# Editing an antibody against a small heat shock protein domain

The target was an SHSP domain-containing protein from Acidobacteriota, a member of the small heat shock protein family. Its binding site spread across several strands and neighboring loops, mixing hydrophobic patches with charged side chains.

Target sequence: MAFARWDPIRDLLAIQQRLAQFAPGPTGWVPPVDLHETAEQYILIAEVPGLQRDDLEIRLHDGHLVLSGVRREPPVACEQYHRIERGHGSFSRTFHLPLPVDADRIVADLRDGVLTISCPKSDSVSRRIQVK

The binder was an antibody Fv, made of heavy-chain and light-chain variable domains.

Starting design: VH: DVQLQESGPSLVKPSQTLSLTCSVTGDSITRGYWSWIRKFPGNRLEYMGYVNYSGGTSYNPSLKSRISITRDTSKNQYYLDLNSVTTEDTATYYCANTNNGYWGQGTLVTVSA VL: DIVLTQSPATLSVTPGNSVSLSCRASQSVLIVLHWYQQKSHESPRLLIKYADALMSGIPSRFSGSGSGTDFTLSINSVETEDFGMYFCQQSNIYGTTFGGGTKLEIK

Co-folded model of the target and the binder:
């Protein structure tokens, strides 16, 4: 077991996420999300088909990026169904950002049902501190 | 003051490995991202890759089979190895921390028989 | 790969006049677009980060604007020390790329 690089909490969360995807229905939906890090930013990419900007909320709190929103139930009047596989309801996803980000420069783009959040890293930190 | 300084050979024969060292003073390479960038004749810049604060690396896909970037935190140095060079690898090689705008002076490496 | 196209390739200007340099990305980079100056025999100098954030020690005659795919570096009242090469740079999940550069030269 690679102790420093293996994280059992991460593995459990991944299993939980997969299990949620196999239990579709009115109890909830969770968007698939990738979080990437480059030298200059964190990039979050979320698949949120059919959601509008007003359905989504992005917050930064204590170094955690919080993506939340609602996938509304379709306004259909049909009383009969043959198959229902689409989930709906409120969701919230939280992502730890290990390095500080510049909150004033976080931007998000929603295009073709894909949300991209750019979180530029802060300019501070790499300073030598003299010991007196 | 943060300073980066490239060192290594200025002439390398085709098919050999180009090896360069970046010596960093005034900051620790255990913080941030530490890159190699090269400038070809004709002023084209190419980002080669980085090693980051945790020792993680990322490489330009066009170089991925030939490039290795490593570090020695006890010496505060990081390194470029580029295998199987050709004359098209002739360039000025820079080490850099681009997020903070720190660049070395650059070292011209010529690949020639 | 995101291609950054800079135009014009060469820009001749009389000192005291103002200029604008263009960088166009093949797809959106949101605001993560940076500008560098490189004079002959010198290392690149970072001028502007994130489209419009002027770096410390860079003269206020430099400014940047744009988002998405179209970005501009503006130099008000060009001085003789401003001549040289200018590059734009972006980083995304597919990698880091540079533009081909604009040479700013004396008219």
């Amino acid at each position: 077991m690679a102790f420093a690089r293996w994280d059992p909490i991460r593995d459990l969360l991944a299993i939980q996420q997969r299990l949620a995807q196999f239990a579709p229905g009115p109890t909830g939906w969770v968007p698939p999300v990738d979080l990437h890090e480059t030298a200059e930013q964190y990039i979050l990419i979320a698949e949120v088909p059919g959601l509008q900007r007003d359905d989504l909320e992005i917050r930064l709190h204590d170094g955690h990026l919080v993506l939340s929103g609602v996938r509304r139930e379709p306004p259909v009047a049909c009383e009969q169904y043959h198959r229902i596989e689409r989930g709906h309801g409120s969701f919230s996803r939280t992502f730890h950002l290990p390095l500080p980000v510049d909150a004033d420069r976080i931007v998000a783009d929603l295009r073709d049902g894909v949300l991209t959040i750019s979180c530029p890293k802060s300019d501070s930190v790499s300073r030598r501190i003299q010991v007196k | 003051d943060v300073q980066l300084q490239e060192s290594g050979p200025s002439l390398v024969k085709p098919s050999q490995t180009l090896s360069l060292t970046c010596s960093v003073t005034g900051d620790s390479i255990t913080r941030g991202y530490w890159s190699w960038i090269r400038k070809f004749p004709g002023n084209r810049l190419e980002y080669m890759g980085y090693v980051n604060y945790s020792g993680g690396t990322s490489y330009n896909p066009s170089l991925k089979s030939r490039i290795s970037i490593t570090r020695d935190t006890s010496k505060n140095q990081y390194y470029l190895d580029l295998n199987s060079v050709t004359t098209e690898d002739t360039a000025t090689y820079y080490c850099a921390n681009t997020n903070n705008g720190y660049w070395g002076q650059g070292t011209l490496v010529t690949v020639s028989a | 790969d995101i291609v950054l196209t800079q135009s014009p390739a060469t820009l001749s200007v009389t000192p005291g006049n103002s200029v604008s340099l263009s960088c166009r990305a093949s797809q959106s980079v949101l605001i993560v677009l940076h500008w560098y100056q490189q004079k002959s025999h010198e290392s690149p100098r970072l001028l502007i980060k994130y489209a419009d954030a002027l770096m410390s020690g860079i003269p206020s005659r430099f400014s940047g604007s744009g988002s998405g795919t179209d970005f501009t570096l503006s130099i008000n009242s060009v001085e003789t020390e401003d001549f040289g090469m200018y590059f734009c740079q972006q980083s995304n999940i597919y990698g880091t790329t540079f533009g081909g550069g604009t040479k700013l030269e004396i008219k």

All structures here were computed, and every verdict on binding was a prediction from a modeled interface rather than a measurement. Residues are numbered sequentially along each chain, without an antibody numbering scheme.

At the start, heavy-chain Tyr33 and Tyr53 hydrogen-bonded to target Glu37. The light chain surrounded target Glu40 with polar groups, formed salt bridges with target Arg105 and Asp123, and laid its first binding loop, CDR-L1, across the strands. Each variant was built on the best design so far, called the working design, and compared with it.

## Around target Arg105 and Ala39

Changing light-chain aspartate 52 to tyrosine made the predicted interaction weaker than in the starting design. Asp52 had formed a salt bridge with target Arg105, whereas the variant could not be placed reliably. A bulky ring may have suited this spot less than a short polar group. Asp52 stayed.

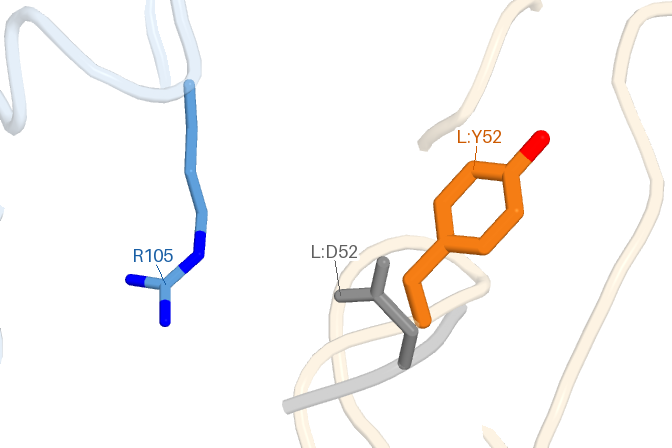
Light-chain aspartate 52 to tyrosine beside target Arg105, with the old side chain gray, the new one orange and target residues blue. Here and below, any dashes link polar atoms that lie close in one sampled model; the text follows the consensus of the predictions, so the two can differ.

Heavy-chain tyrosine 33 to valine, light-chain isoleucine 31 to tyrosine and light-chain valine 32 to phenylalanine together gave a better predicted binder. Light-chain Tyr31 still lay against target Arg105 and Val107 and added a hydrogen bond to the Arg105 backbone, while Phe32 reached beyond target Gln41 to Ser118 and Pro120.

Heavy-chain Val33 kept only target Ala39, giving up Glu37 and Thr38, but heavy-chain Tyr50 and Asn52 picked those up between them. Light-chain Leu30 lost touch with target Asp109, and light-chain His34 lost its hydrogen bond to target Glu40. No edit could be credited alone, and all three entered the working design.

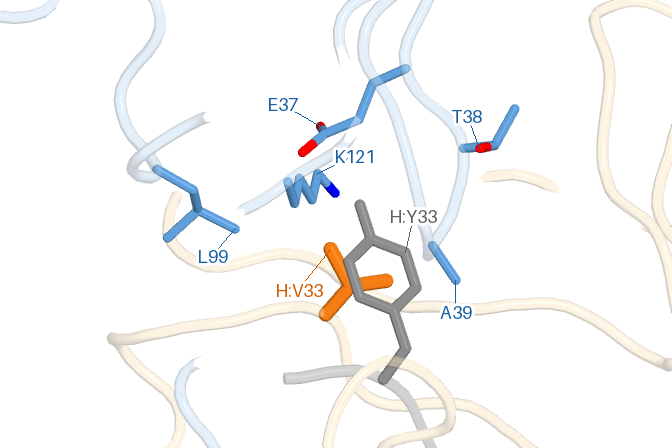
Heavy-chain tyrosine 33 to valine, with target Glu37, Thr38 and Ala39.

## The heavy-chain loops and the target's tail

The model said that heavy-chain valine 33 to phenylalanine plus heavy-chain asparagine 100 to lysine greatly weakened the interface. Val33 had rested against target Ala39, and Asn100 had hydrogen-bonded to the backbone of target Ser124. No trustworthy arrangement emerged to show which edit did the damage, and both were dropped.

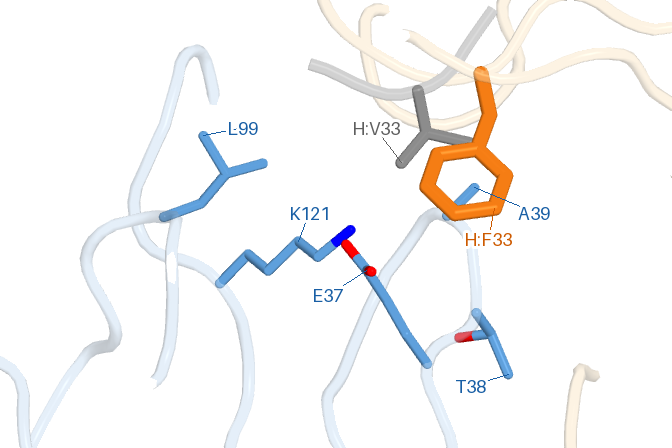
Heavy-chain valine 33 to phenylalanine, with target Glu37, Thr38 and Ala39.

With heavy-chain tyrosine 102 changed to methionine, the antibody was predicted to bind about as tightly. Tyr102 had only grazed target Ser124, Val125 and Ser126, and methionine made no lasting contact, suggesting that little depended on this peripheral position. The working design kept Tyr102.

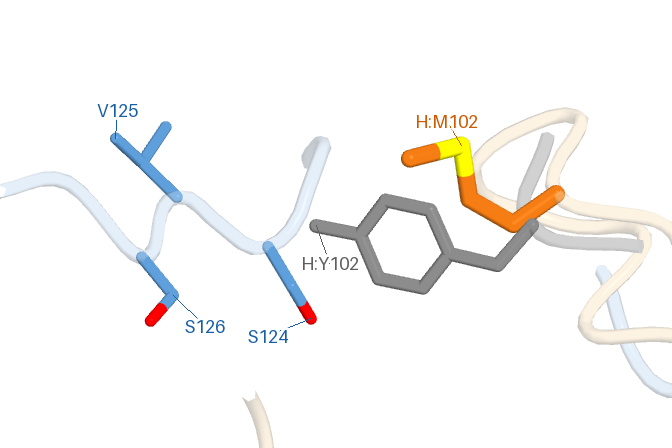
Heavy-chain tyrosine 102 to methionine, with target Ser124, Val125 and Ser126.

Relative to the working design, heavy-chain valine 33 to tryptophan, heavy-chain asparagine 100 to isoleucine and light-chain lysine 49 to histidine made the predicted interaction much weaker. Lys49 had only brushed target Lys121 and Asp123. Tryptophan may have crowded target Ala39, and isoleucine's side chain could not replace the hydrogen bond to target Ser124, but without a reliable pose these explanations remained guesses. None of the edits was kept.

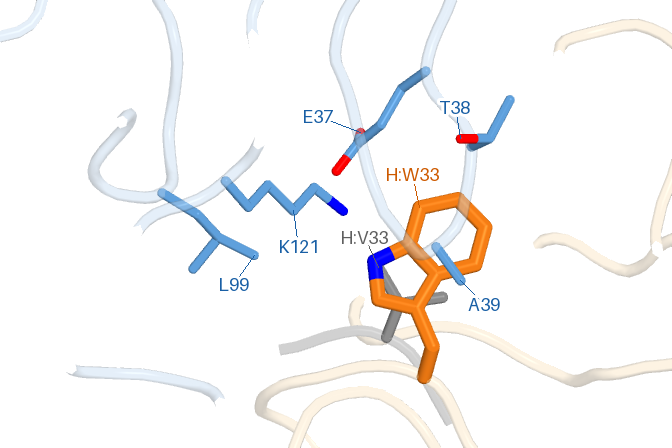
Heavy-chain valine 33 to tryptophan, with target Glu37, Thr38 and Ala39.

## Along target Ser118 to Asp123

Light-chain phenylalanine 32 to tyrosine gave a far poorer predicted binder and was discarded. Phe32 had nestled against target Gln41, Ser118 and Pro120, while the variant found no convincing placement. Tyrosine adds only a hydroxyl, so perhaps the ring's tip had no spare room or no partner for a polar group.

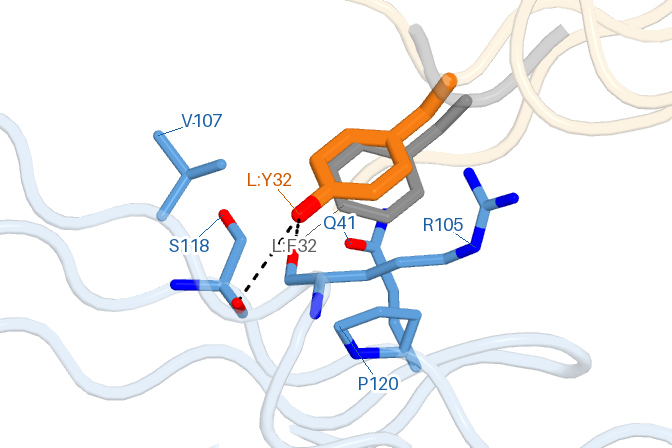
Light-chain phenylalanine 32 to tyrosine, with target Gln41, Ser118 and Pro120.

According to the model, heavy-chain valine 33 to phenylalanine, heavy-chain asparagine 99 to arginine and light-chain tyrosine 31 to isoleucine weakened the interface. Arg99 retained a hydrogen bond to the backbone of target Ser122 and gained a salt bridge with Asp123, but sat close to the target's positively charged Lys121. Phe33 covered target Glu37, Thr38 and Ala39, while heavy-chain Tyr50 and Asn52 lost their hold there. Ile31 gave up the hydrogen bond to the backbone of target Arg105. The costs apparently outweighed the new contacts, and the working design stood.

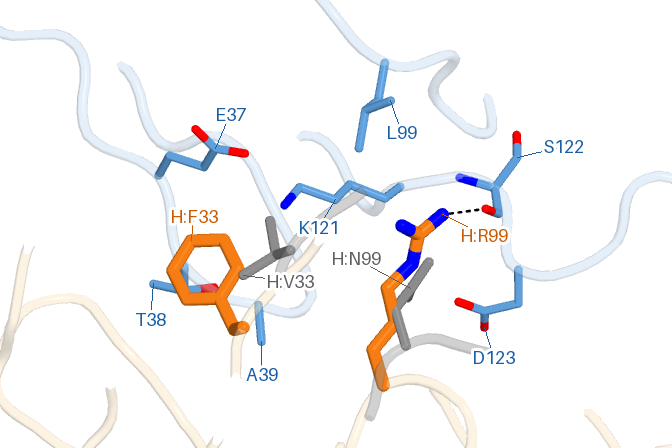
Heavy-chain asparagine 99 to arginine and valine 33 to phenylalanine, with target Glu37, Ala39, Lys121 and Asp123.

With heavy-chain asparagine 99 changed to leucine and light-chain leucine 33 to valine, the antibody was predicted to bind more tightly. Leu99 traded the hydrogen bond to target Ser122 for packing against Glu40 and Lys121. Charged side chains have hydrocarbon stems, which may explain why leucine suited them. Light-chain position 33 made no persistent contact before or after, though an indirect effect remained possible. Light-chain Tyr50 also exchanged its packing against target Arg105 for a hydrogen bond from its own backbone. Both edits were carried forward.

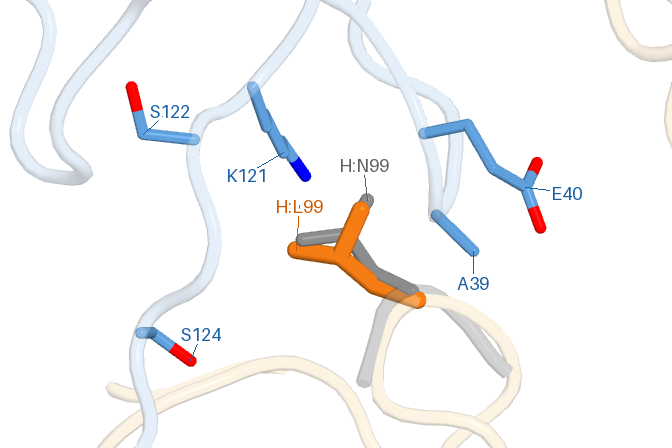
Heavy-chain asparagine 99 to leucine, with target Glu40, Lys121 and Ser122.

## Around target Glu37 and Glu40

Heavy-chain glycine 32 to threonine and heavy-chain tyrosine 50 to glycine left the predicted interaction neither stronger nor weaker. Position 32 still only skimmed target Leu99, and removing Tyr50 erased its contacts with target Glu37 and Thr38. Target Glu40 gained a salt bridge with light-chain Lys49 but lost heavy-chain Leu99 and light-chain Gln89 as partners. These shifts may have balanced out, and neither edit was adopted.

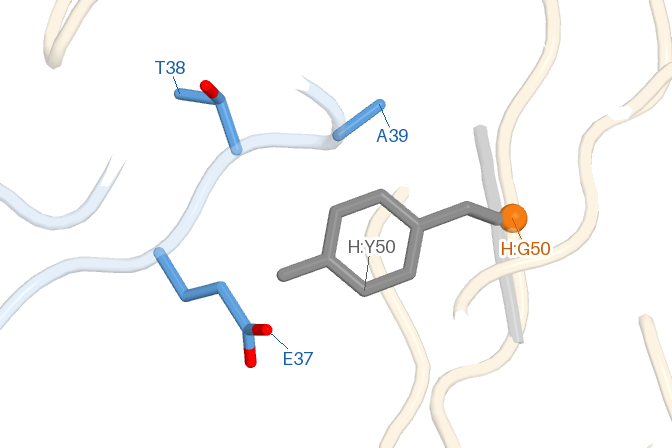
Heavy-chain tyrosine 50 to glycine, with target Glu37, Thr38 and Ala39.

Light-chain leucine 30 to tryptophan with light-chain histidine 34 to asparagine produced a much poorer predicted binder. Leu30 had hardly reached the target, whereas Trp30 spread over its Val107, Asp109, Thr116 and Ser118. Asn34 hydrogen-bonded to target Glu40, which His34 had simply leaned against. These local gains did not explain the result. The cost may have arisen in the heavy chain, where Asn52, Tyr53 and Thr98 lost hydrogen bonds to target Glu37, Tyr42 and Glu40, respectively. Both edits were dropped.

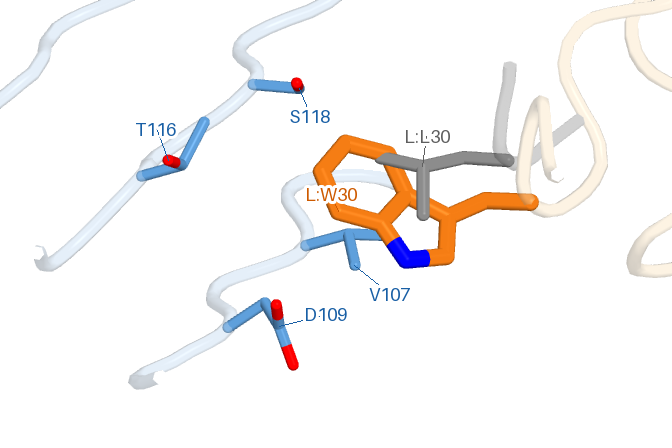
Light-chain leucine 30 to tryptophan, with target Val107, Asp109, Thr116 and Ser118.

## CDR-L2 beside target Arg105

The model said that light-chain aspartate 52 to asparagine left the interface about as strong. The salt bridge with target Arg105 became a hydrogen bond, suggesting that a short polar partner sufficed even without a charge. The working design retained Asp52.

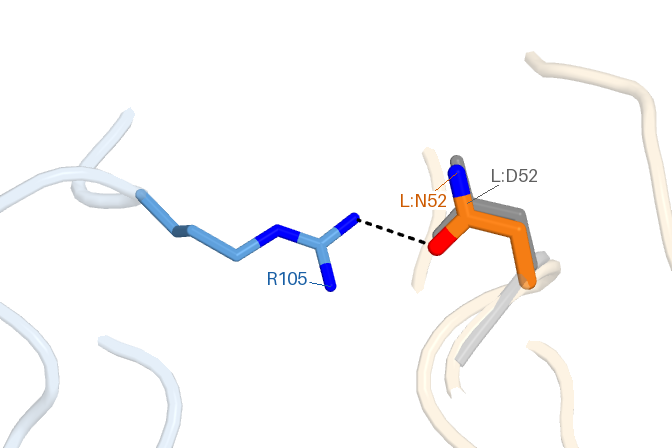
Light-chain aspartate 52 to asparagine, with target Arg105.

With light-chain alanine 53 changed to threonine, the antibody was expected to bind about as tightly. Threonine turned a glancing contact with target Arg105 into a hydrogen bond, perhaps gaining little because such bonds replace others with water. Ala53 stayed.

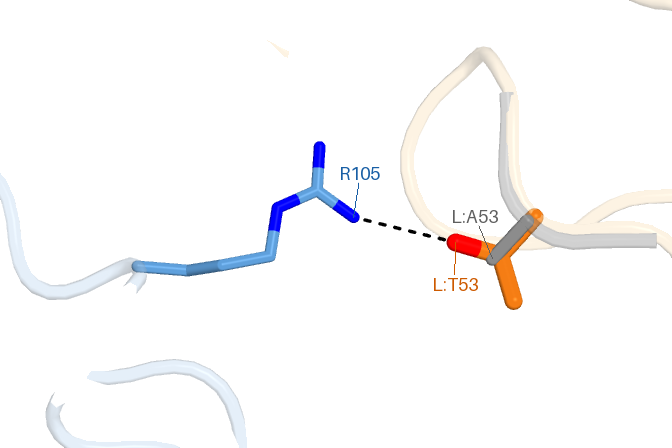
Light-chain alanine 53 to threonine, with target Arg105.

## CDR-L1 across the strands

Compared with the working design, heavy-chain glycine 32 to serine and light-chain tyrosine 31 to asparagine made the predicted interaction far weaker. Ser32, like glycine, scarcely met target Leu99. Asn31 lost tyrosine's hold on target Arg105 and only grazed Val107. Contacts with target Glu37 and Glu40 also thinned, despite gains at Ala39, Ser122 and Asp123. The missing ring seemed the likelier cause, though it was not tested alone. Neither edit was kept.

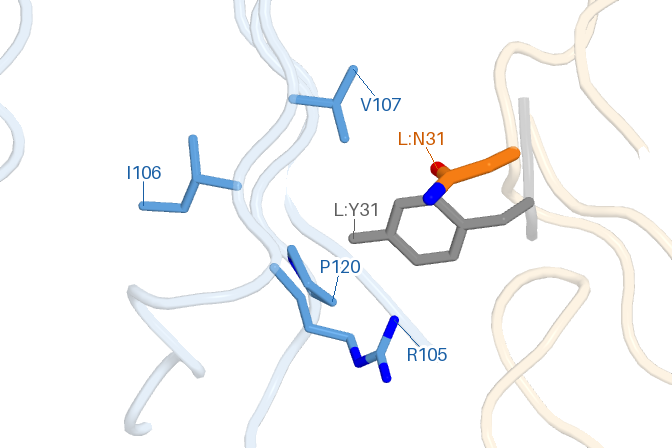
Light-chain tyrosine 31 to asparagine, with target Arg105 and Val107.

Light-chain leucine 30 to phenylalanine yielded a better predicted binder and joined the working design. Where leucine had only brushed target Val107 and Ser118, phenylalanine settled against Val107 and Asp109. This edit came alone, so the gain belonged to it, plausibly because the flat ring covered surface that leucine could not reach.

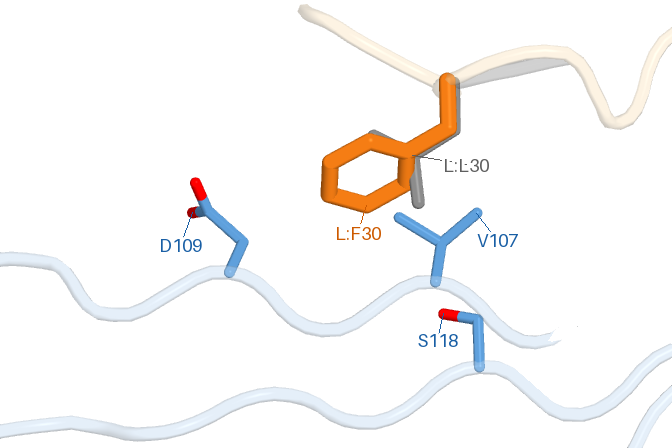
Light-chain leucine 30 to phenylalanine, with target Val107, Asp109 and Ser118.

In the model, light-chain phenylalanine 32 to threonine sharply weakened the interface. The ring had spanned target Gln41, Val107, Ser118 and Pro120, but threonine reached only Gln41. A new hydrogen bond there, and added light-chain contacts with target Thr116 and Arg105, apparently could not replace that broad packing. Phe32 stayed.

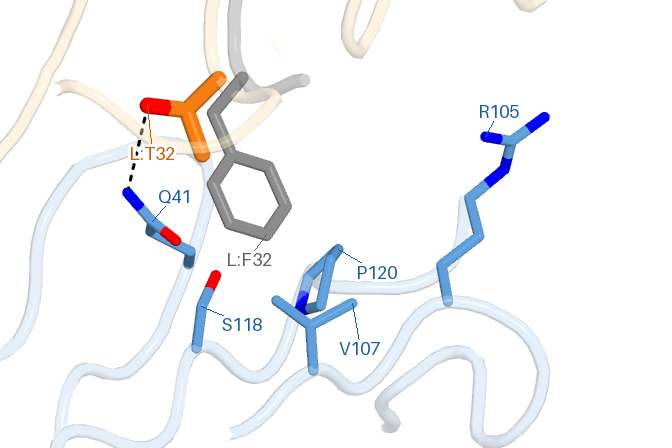
Light-chain phenylalanine 32 to threonine, with target Gln41, Val107, Ser118 and Pro120.

With light-chain tyrosine 31 changed to threonine and light-chain lysine 49 to proline, the antibody was predicted to bind far less tightly. Tyr31 had engaged target Arg105 and Val107, and Lys49 had formed a salt bridge with target Asp123. The variant had no dependable pose, so lost contacts and a framework distorted by proline were only possible explanations. Both edits were rejected.

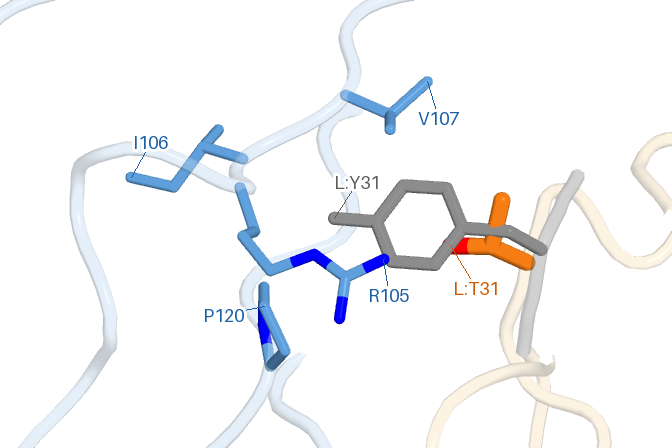
Light-chain tyrosine 31 to threonine, laid onto the earlier design's pose, with target Arg105 and Val107.

## The whole interface

The best design carried heavy-chain Val33 and Leu99 with light-chain Phe30, Tyr31, Phe32 and Val33. It was predicted to bind far better than the start, although its modeled interface was only moderately confident.

Final design: VH: DVQLQESGPSLVKPSQTLSLTCSVTGDSITRGVWSWIRKFPGNRLEYMGYVNYSGGTSYNPSLKSRISITRDTSKNQYYLDLNSVTTEDTATYYCANTLNGYWGQGTLVTVSA VL: DIVLTQSPATLSVTPGNSVSLSCRASQSVFYFVHWYQQKSHESPRLLIKYADALMSGIPSRFSGSGSGTDFTLSINSVETEDFGMYFCQQSNIYGTTFGGGTKLEIK

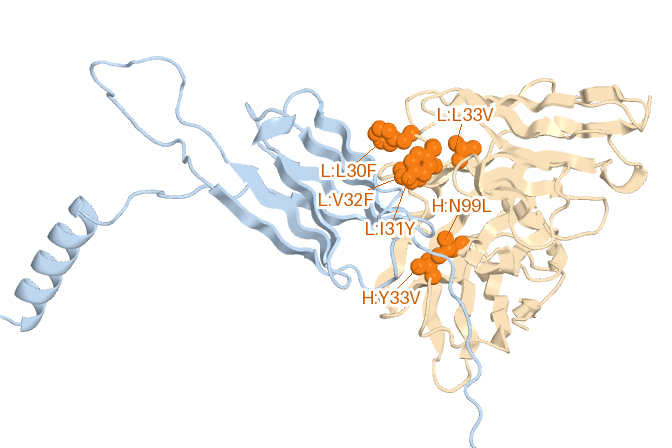
The final complex, with the target pale blue, the binder pale orange and side chains that differ from the start as orange spheres.

The predictions favored an aromatic row at light-chain positions 30 to 32, arranged around target Val107: phenylalanine reaching target Asp109, tyrosine bonding to the backbone of target Arg105, and phenylalanine covering target Gln41, Ser118 and Pro120. They also favored a short polar residue, aspartate or asparagine, at light-chain 52. Valine at heavy-chain 33 and leucine at heavy-chain 99 fared well, though only within combined edits. Hydrogen bonds completed the modeled interface, with heavy-chain Asn52 and Tyr53 meeting target Glu37, and heavy-chain Thr98 and light-chain Gln89 and Ser91 meeting target Glu40.

The predictions argued against tyrosine or threonine at light-chain 32 and tyrosine at light-chain 52. Less certainly, because other edits came along, they disfavored shrinking light-chain Tyr31, replacing heavy-chain Asn100, large rings at heavy-chain 33 and tryptophan at light-chain 30. Overall, they favored well-fitted packing that preserved the polar network around the target's glutamates.